How can a binder hold a surface that offers exposed aromatic rings in one place and little more than backbone in another? This site on a molybdate transport system regulatory protein from Bacteroidota sets helices, with mixed hydrophobic and polar side chains, beside a glycine-rich loop.

The target sequence: MKKSTVKLKSKLWIEINGIKCFGPGPCTLLELIEETGSISQAAKKMNMSYKKAWEIVSRLNDVTGHQFVLSNTGGEHGGGSHISDKAKEMIRNYQHLQERLQGFLEREEGFIDI

The starting nanobody: EVQLQESGGGLVQAGGSLRLSCAASGRGFSTYEMGWFRQAPGKEREFVAEINRDGGGTYYADSVKGRFTISRDNAKNTVYLQMNSLKPEDTAVYYCAAMSLRPPSKMYWGQGTQVTVSS

Here is the predicted structure of the unmutated complex.
């Protein structure tokens, strides 16, 4: 029998004024909106309903008072959606915190003695 | 704040066409993204098409792409869904939606119009 391997796992989400509004799902959704130019296409790539994707973005906007998804008008690409500088900042900060948290947990795995 | 009324639904044979209209009343029609959704019996309401505020960007569900066309006329406060090559699977109640993600976010729905496609 092989010896058991202990791995520490976590879930990190952000609450603002007690409201859960950011985590792995919202982070991926915003990245896909930037990539595809559309909430509907981003939702499709995540196998998520349009309504759920819209609710994720609207909760972020409503809780924070910032617009996370912007609409383009006119131009060579026509109208489309992309994420704001605030959204890019949130993604960057969340991913950085997640990396640091995972590093801490990996250093503490010996604490669980099986 | 915005009120939406769909029209143009009805019974049509497979392969036929229908044009849905959605008249908006209230303020600020041109500031909303507009969409069409549908709900078939026993199924969840699903996305069909969306159009940006100025009409420049349109997006479609895979099941309707190439057959349906969304458009808008901001001077008439109206959004349209042209439905061609209709299939029995397109049978549903069709809903117009007005959407804004500017805080506070808003989504408004019409009452729906029935589309029935017979084989």
């Amino acid at each position: 029998m092989k010896k058991s391997t202990v791995k520490l796992k976590s879930k990190l989400w952000i609450e603002i004024n007690g409201i859960k509004c950011f985590g792995p799902g919202p982070c991926t959704l915003l990245e896909l909106i930037e990539e595809t130019g559309s909430i509907s296409q981003a939702a499709k790539k995540m196998n998520m309903s349009y309504k759920k994707a819209w609710e994720i973005v609207s909760r972020l906007n409503d809780v924070t008072g910032h617009q996370f998804v912007l609409s383009n008008t006119g131009g060579e690409h026509g109208g489309g959606s992309h994420i704001s500088d605030k959204a890019k900042e949130m993604i960057r900060n969340y991913q950085h915190l997640q990396e640091r948290l995972q590093g801490f947990l990996e250093r503490e795995e010996g604490f669980i003695d099986i | 704040e915005v009120q939406l009324q769909e029209s143009g639904g009805g019974l049509v044979q497979a392969g036929g066409s229908l044009r849905l209209s959605c008249a908006a009343s209230g303020r600020g029609f041109s500031t909303y993204e507009m969409g069409w959704f549908r709900q078939a019996p026993g199924k969840e309401r699903e996305f069909v098409a969306e159009i940006n505020r100025d009409g420049g960007g349109t997006y479609y569900a895979d099941s309707v792409k190439g057959r349906f066309t969304i458009s808008r006329d901001n001077a008439k406060n109206t959004v349209y869904l042209q439905m061609n090559s209709l299939k029995p699977e397109d049978t549903a109640v069709y809903y117009c939606a007005a959407m804004s993600l500017r805080p506070p976010s808003k989504m408004y729905w019409g009452q729906g119009t029935q589309v029935t496609v017979s084989s």

Numbering is sequential along each chain. Initially, the binder's CDR3 lies against target W54 and its helix, CDR2 meets the glycine-rich loop, and framework aromatics cover target Y50. All structures and binding effects here are a prediction model's estimates, not measurements. Each trial is compared with the baseline, the best design so far.

Does the binder hold more tightly or more loosely with S100Y and L101P?

Far more loosely, by prediction, so the baseline stands. Binder L101 rests on target W54, V57 and S58 and hydrogen-bonds through its backbone to N61, while binder S100 grazes W54. The variant cannot be placed reliably. Proline may distort the loop, or tyrosine may crowd it.

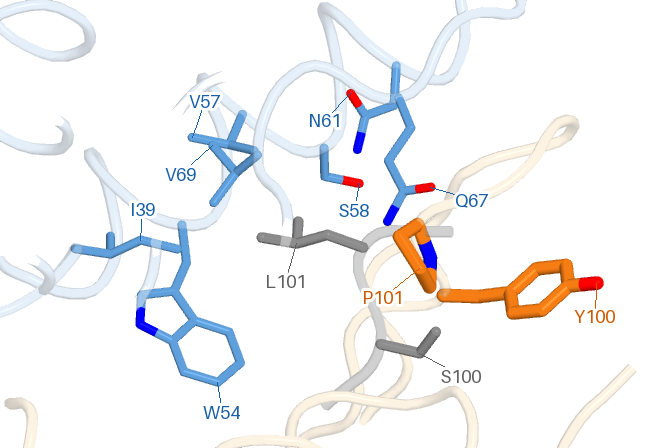
L101P and S100Y near target W54, V57 and N61, with old side chains gray, new ones orange and target residues blue. Each close-up shows one of several predicted models, with close polar atoms joined by dashes; only those that persist from model to model count as bonds in the text.

Say we introduce E50D and G56K. Gain, loss or no real change?

A predicted loss, and neither is kept. Binder E50 hydrogen-bonds to target Y50, and binder G56 skims target G78 and G79. The shorter aspartate may fail to reach its partner, but there is no dependable pose to confirm this.

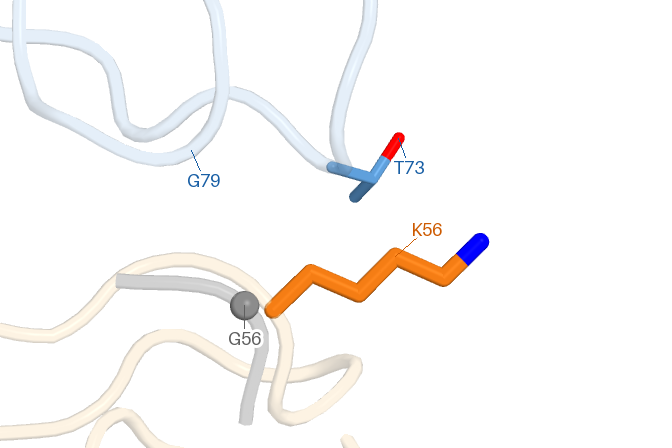
G56K beside target T73 and G79.

What is the verdict on G56R and P103L?

Favorable: predicted binding is stronger, and both replacements enter the baseline. Binder L103 keeps proline's contact with target N61 and trades G65 for H66, while binder R56 only brushes the glycine-rich loop. Elsewhere, binder E50 switches from target Y50 to S40, and binder S105 loses its hydrogen bonds to target D62. Leucine may let CDR3 settle better, though its share cannot be isolated.

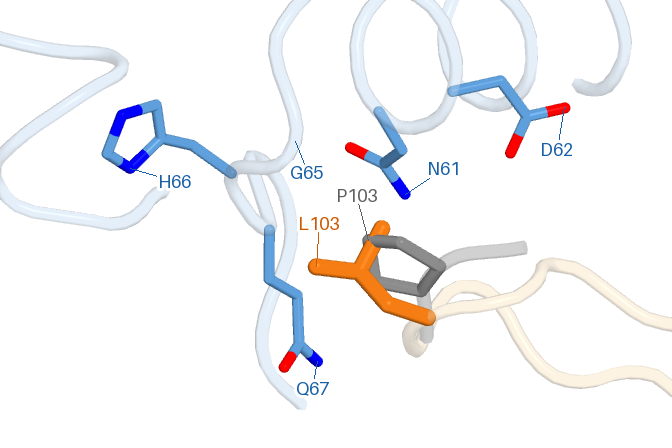
P103L beside target N61, G65 and H66.

Is binding tighter or looser with E50D and D54E?

Much looser in the model, and both are dropped. Binder E50 bonds to target S40 and binder D54 lies against target T73; the variant has no trustworthy placement. Both charges are conserved, which suggests that side-chain length matters at one or both positions.

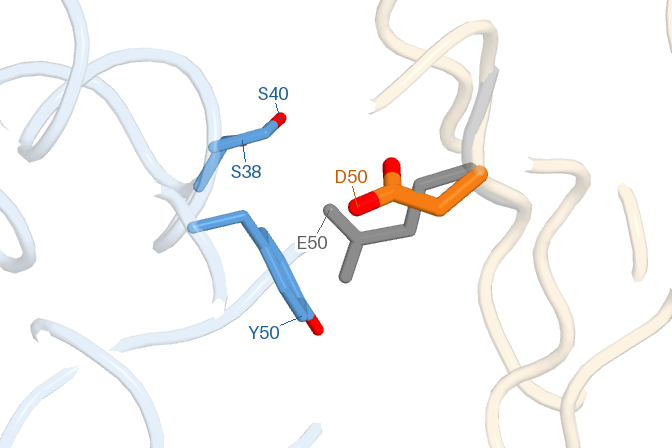
E50D, laid onto the earlier design's pose, near target S38, S40 and Y50.

Suppose we make Y59R and S105G. Does binding gain or lose?

A large loss is predicted, leaving the baseline unchanged. Binder Y59 covers target S38 and Q41 and bonds to the G37 backbone, while binder S105 meets target W54 and S58. The new contacts are uncertain, but losing the ring or loosening CDR3 with glycine could be costly.

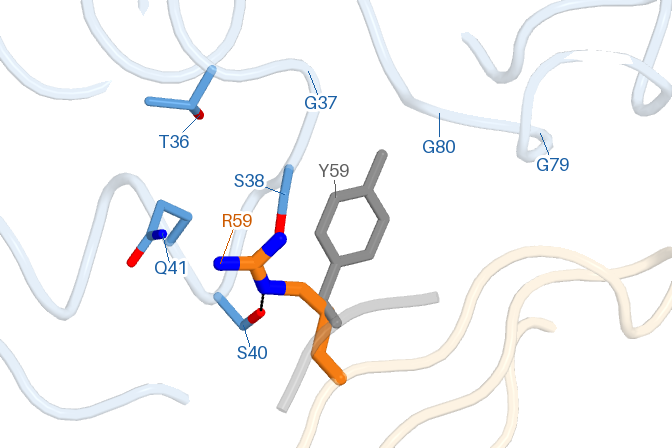
Y59R near target G37, S38 and Q41.

How do E50F and S105T fare?

Very poorly in the prediction, and neither stays. Phenylalanine cannot make binder E50's hydrogen bond to target S40, and threonine adds a branch where binder S105 meets target W54 and S58. No reliable pose shows which matters more.

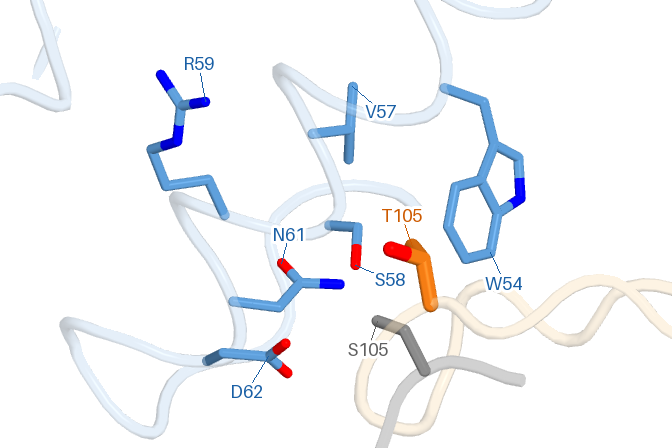
S105T, laid onto the earlier design's pose, near target W54, S58 and D62.

Do N52F and R56L tighten or loosen the hold?

They are predicted to tighten it, and both are carried forward. Binder N52 touches target G79, whereas F52 spreads over S38, G80 and S81. Binder L56 settles against target G78, which arginine only skims. Glycines leave backbone exposed, so packing against it plausibly outweighs binder R53's lost hydrogen bond to the target S71 backbone.

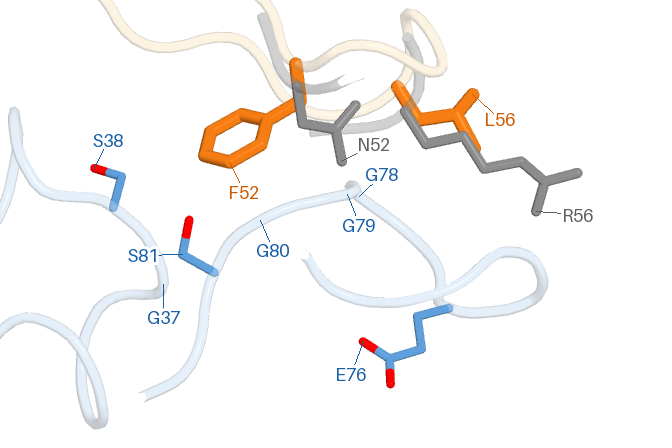
N52F and R56L near target S38, G78, G80 and S81.

Say we try L56R and L101F. Gain, loss or neither?

A computed loss, so the baseline holds. Binder R56 still contacts target G78. Binder F101 retains leucine's contacts with target I39, W54, V57 and V69 but loses S58. The ring may fit less well, or arginine may suit the loop less; the contacts change too little to decide.

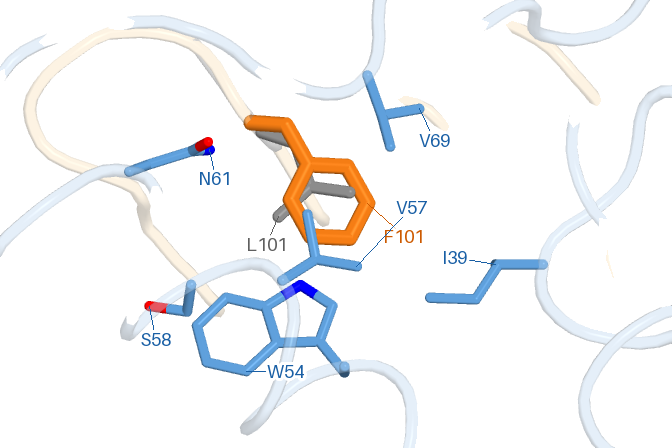
L101F among target I39, W54, V57 and S58.

What is the binding verdict on R53S and S100G?

Unfavorable: far weaker predicted binding, and both are discarded. Binder position 53 gives up faint contacts with target S71 and N72, while position 100 still grazes target W54. These contacts do not explain so large a drop, although glycine might make CDR3 too flexible.

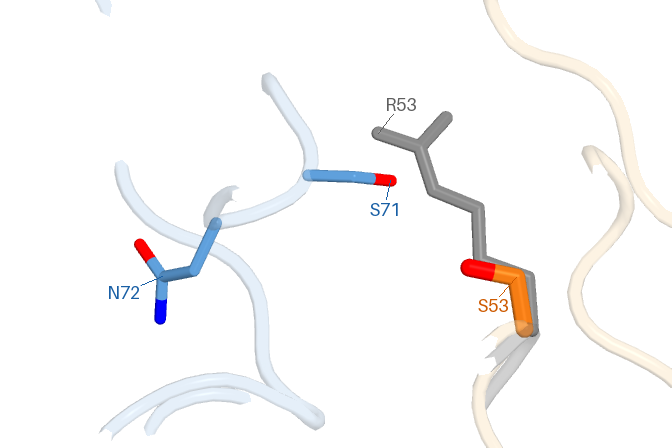
R53S beside target S71 and N72.

Would F52Q and L101Q bind more tightly or more loosely?

More loosely, the model says, and the baseline remains. Binder Q52 keeps target G80 but loses S38 and S81. Binder Q101 adds hydrogen bonds to target N61 and the W54 backbone while losing S58 and V69. The new bonds may not repay lost packing and the burial of a polar amide.

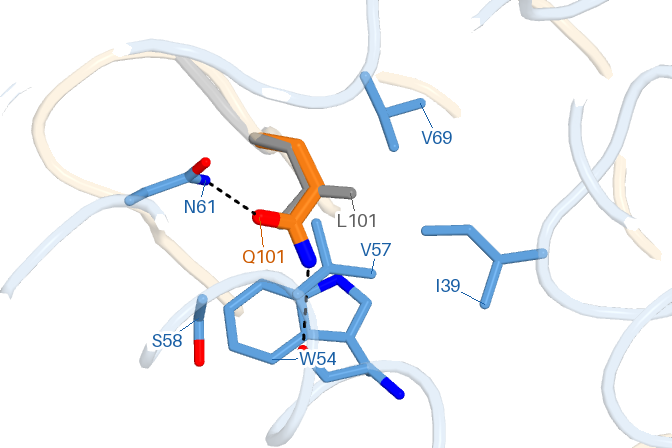
L101Q among target I39, W54, V57 and N61.

Suppose the replacements are F52P and S100D. Gain or loss?

A large predicted loss, and neither is adopted. Proline removes the binder's ring from target S38, G80 and S81, and aspartate puts charge where binder S100 brushes target W54. Either might disturb its loop, but the variant has no credible pose.

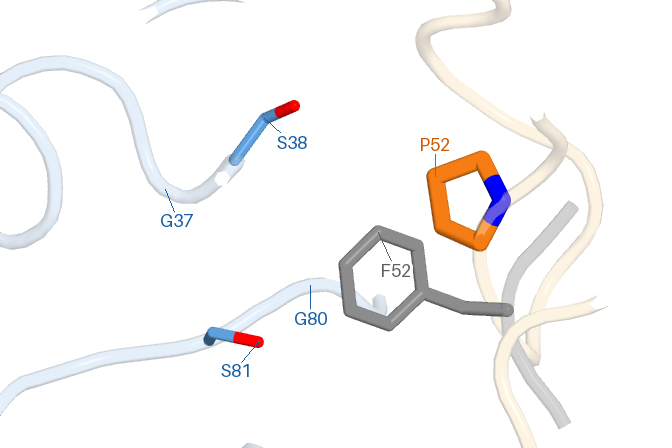
F52P near target S38, G80 and S81.

How does the trial of R53M and L101M come out?

Favorably, with stronger predicted binding, making this the baseline. Binder M101 keeps target I39, W54 and V57 and its backbone bonds to N61 and Q67, but lets go of S58 and V69. Binder M53 stays peripheral, while its neighbor D54 gains contact with target T73 and a bond to the G74 backbone. Methionine's flexibility at 101 or a resettled CDR2 could be responsible.

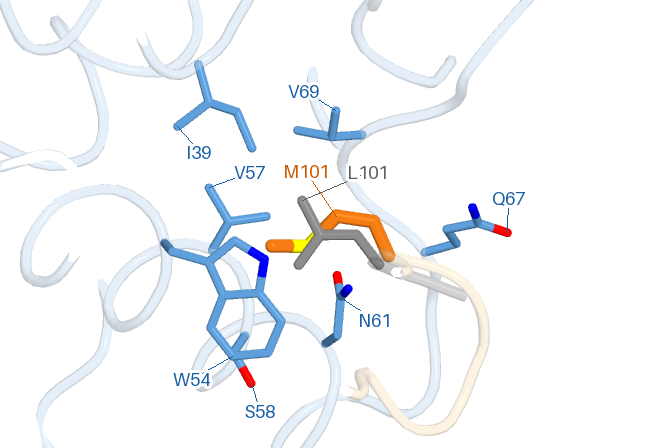
L101M among target I39, W54, V57 and Q67.

Is the hold tighter or looser after D54N and M101L?

Looser, as modelled, so both are set aside. Binder D54 hydrogen-bonds to the backbone of target G74 and G79, whereas N54 merely skims the loop. A carboxylate probably suits those backbone NH groups better. Binder L101 regains target S58 and V69, yet that does not rescue the pair.

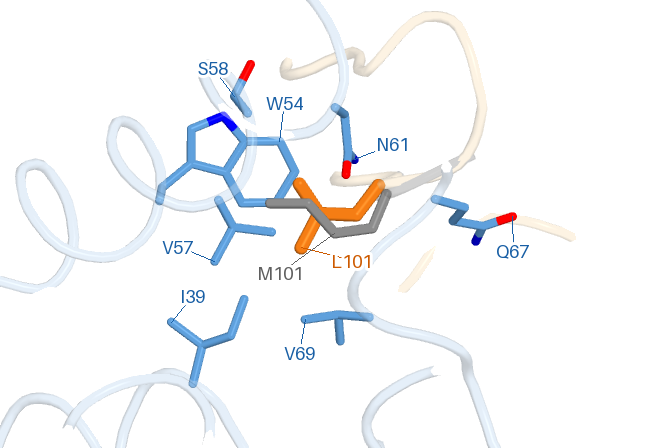
M101L among target W54, V57, S58 and V69.

Say we build in F52A and Y59R. Gain, loss or no change?

A large computed loss; the baseline is retained. Binder F52 now lies across target S71, G79, G80 and S81, and binder Y59 across target S38 and Q41. Removing both rings probably strips away broad packing, though the variant's position is unresolved.

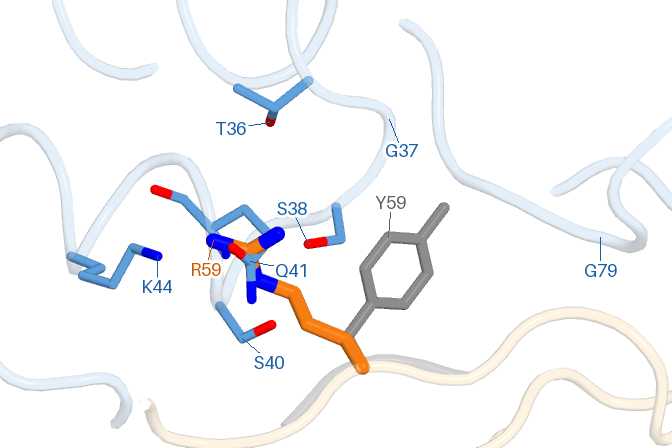
Y59R, laid onto the earlier design's pose, near target S38, Q41 and K44.

What is the verdict for F52W and S105Y?

Much weaker predicted binding, and neither is kept. Binder F52 already fits against the target loop, and binder S105 touches target S58 and bonds to N61. Both replacements add bulk, so crowding is plausible, without a reliable pose to demonstrate it.

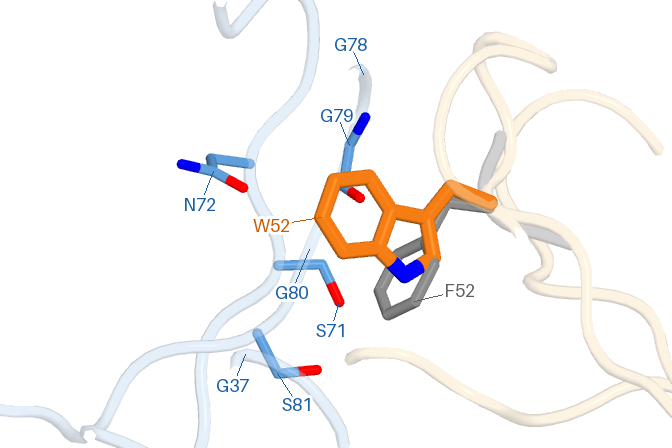
F52W, laid onto the earlier design's pose, near target S71, G79, G80 and S81.

Do F52S and L103R make binding tighter or looser?

Far looser, by prediction, and the baseline stays. Serine is probably too small to cover the target loop as F52 does, and arginine brings charge where binder L103 rests on target N61, H66 and Q67. The variant's own contacts cannot be trusted.

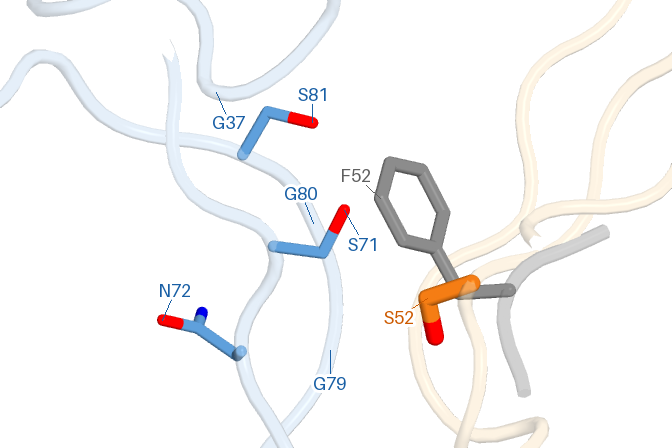
F52S near target S71, G79, G80 and S81.

Suppose we introduce Y59D and S105T. Gain or loss?

A large predicted loss, so both are rejected. Binder D59 exchanges tyrosine's packing on target S38 for hydrogen bonds to S38, S40 and Q41. Binder T105 bonds to target S58 and D62 instead of N61, while binder M101 loses target I39. The added bonds may not offset the missing ring and the cost of taking a carboxylate out of water.

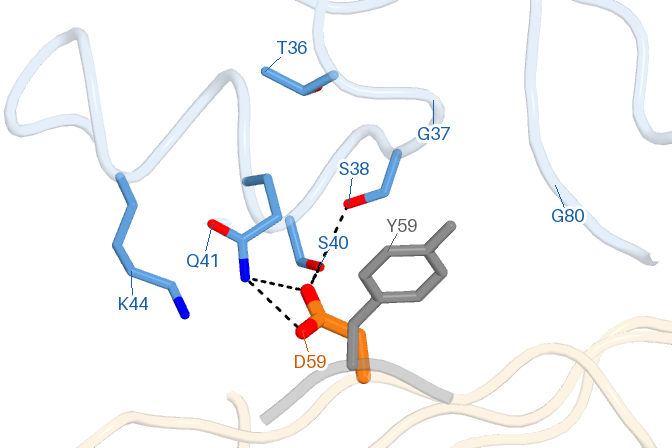
Y59D near target S38, S40 and Q41.

Which design is best overall?

The one carrying N52F, R53M, G56L, L101M and P103L, which has a confidently modelled interface and is predicted to bind far better than the start.

Its sequence: EVQLQESGGGLVQAGGSLRLSCAASGRGFSTYEMGWFRQAPGKEREFVAEIFMDGLGTYYADSVKGRFTISRDNAKNTVYLQMNSLKPEDTAVYYCAAMSMRLPSKMYWGQGTQVTVSS

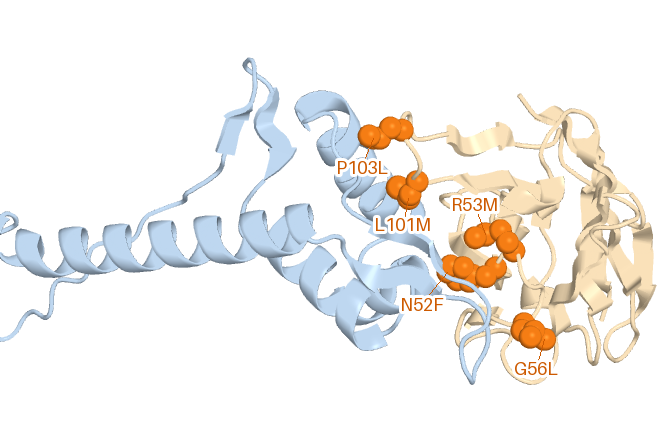
The whole final complex, with the target pale blue, the binder pale orange and side chains that differ from the start as orange spheres.

What does this target want from a binder?

Because replacements come in pairs, single-position preferences are inferences. Along the target's W54 helix, the predictions favor nonaromatic hydrophobic side chains, binder M101 and L103, with small serines at 100 and 105. Against the glycine-rich loop, they favor binder F52 for flat packing and D54 for backbone hydrogen bonds, accompanied by M53 and L56.

The favored design also keeps binder E50 reaching target S38 and S40, and binder Y59 on target S38 and Q41. Binder F37, F47 and M99 cover target Y50, binder M107 meets target W54, and binder D62 forms a salt bridge with target K44, although no trial tests these positions.

The predictions disfavor designs that shorten E50, put charge in place of Y59, shrink or enlarge F52, or introduce proline at 52 or 101 or glycine at 100 or 105. They also weigh against trading hydrophobic packing for extra hydrogen bonds.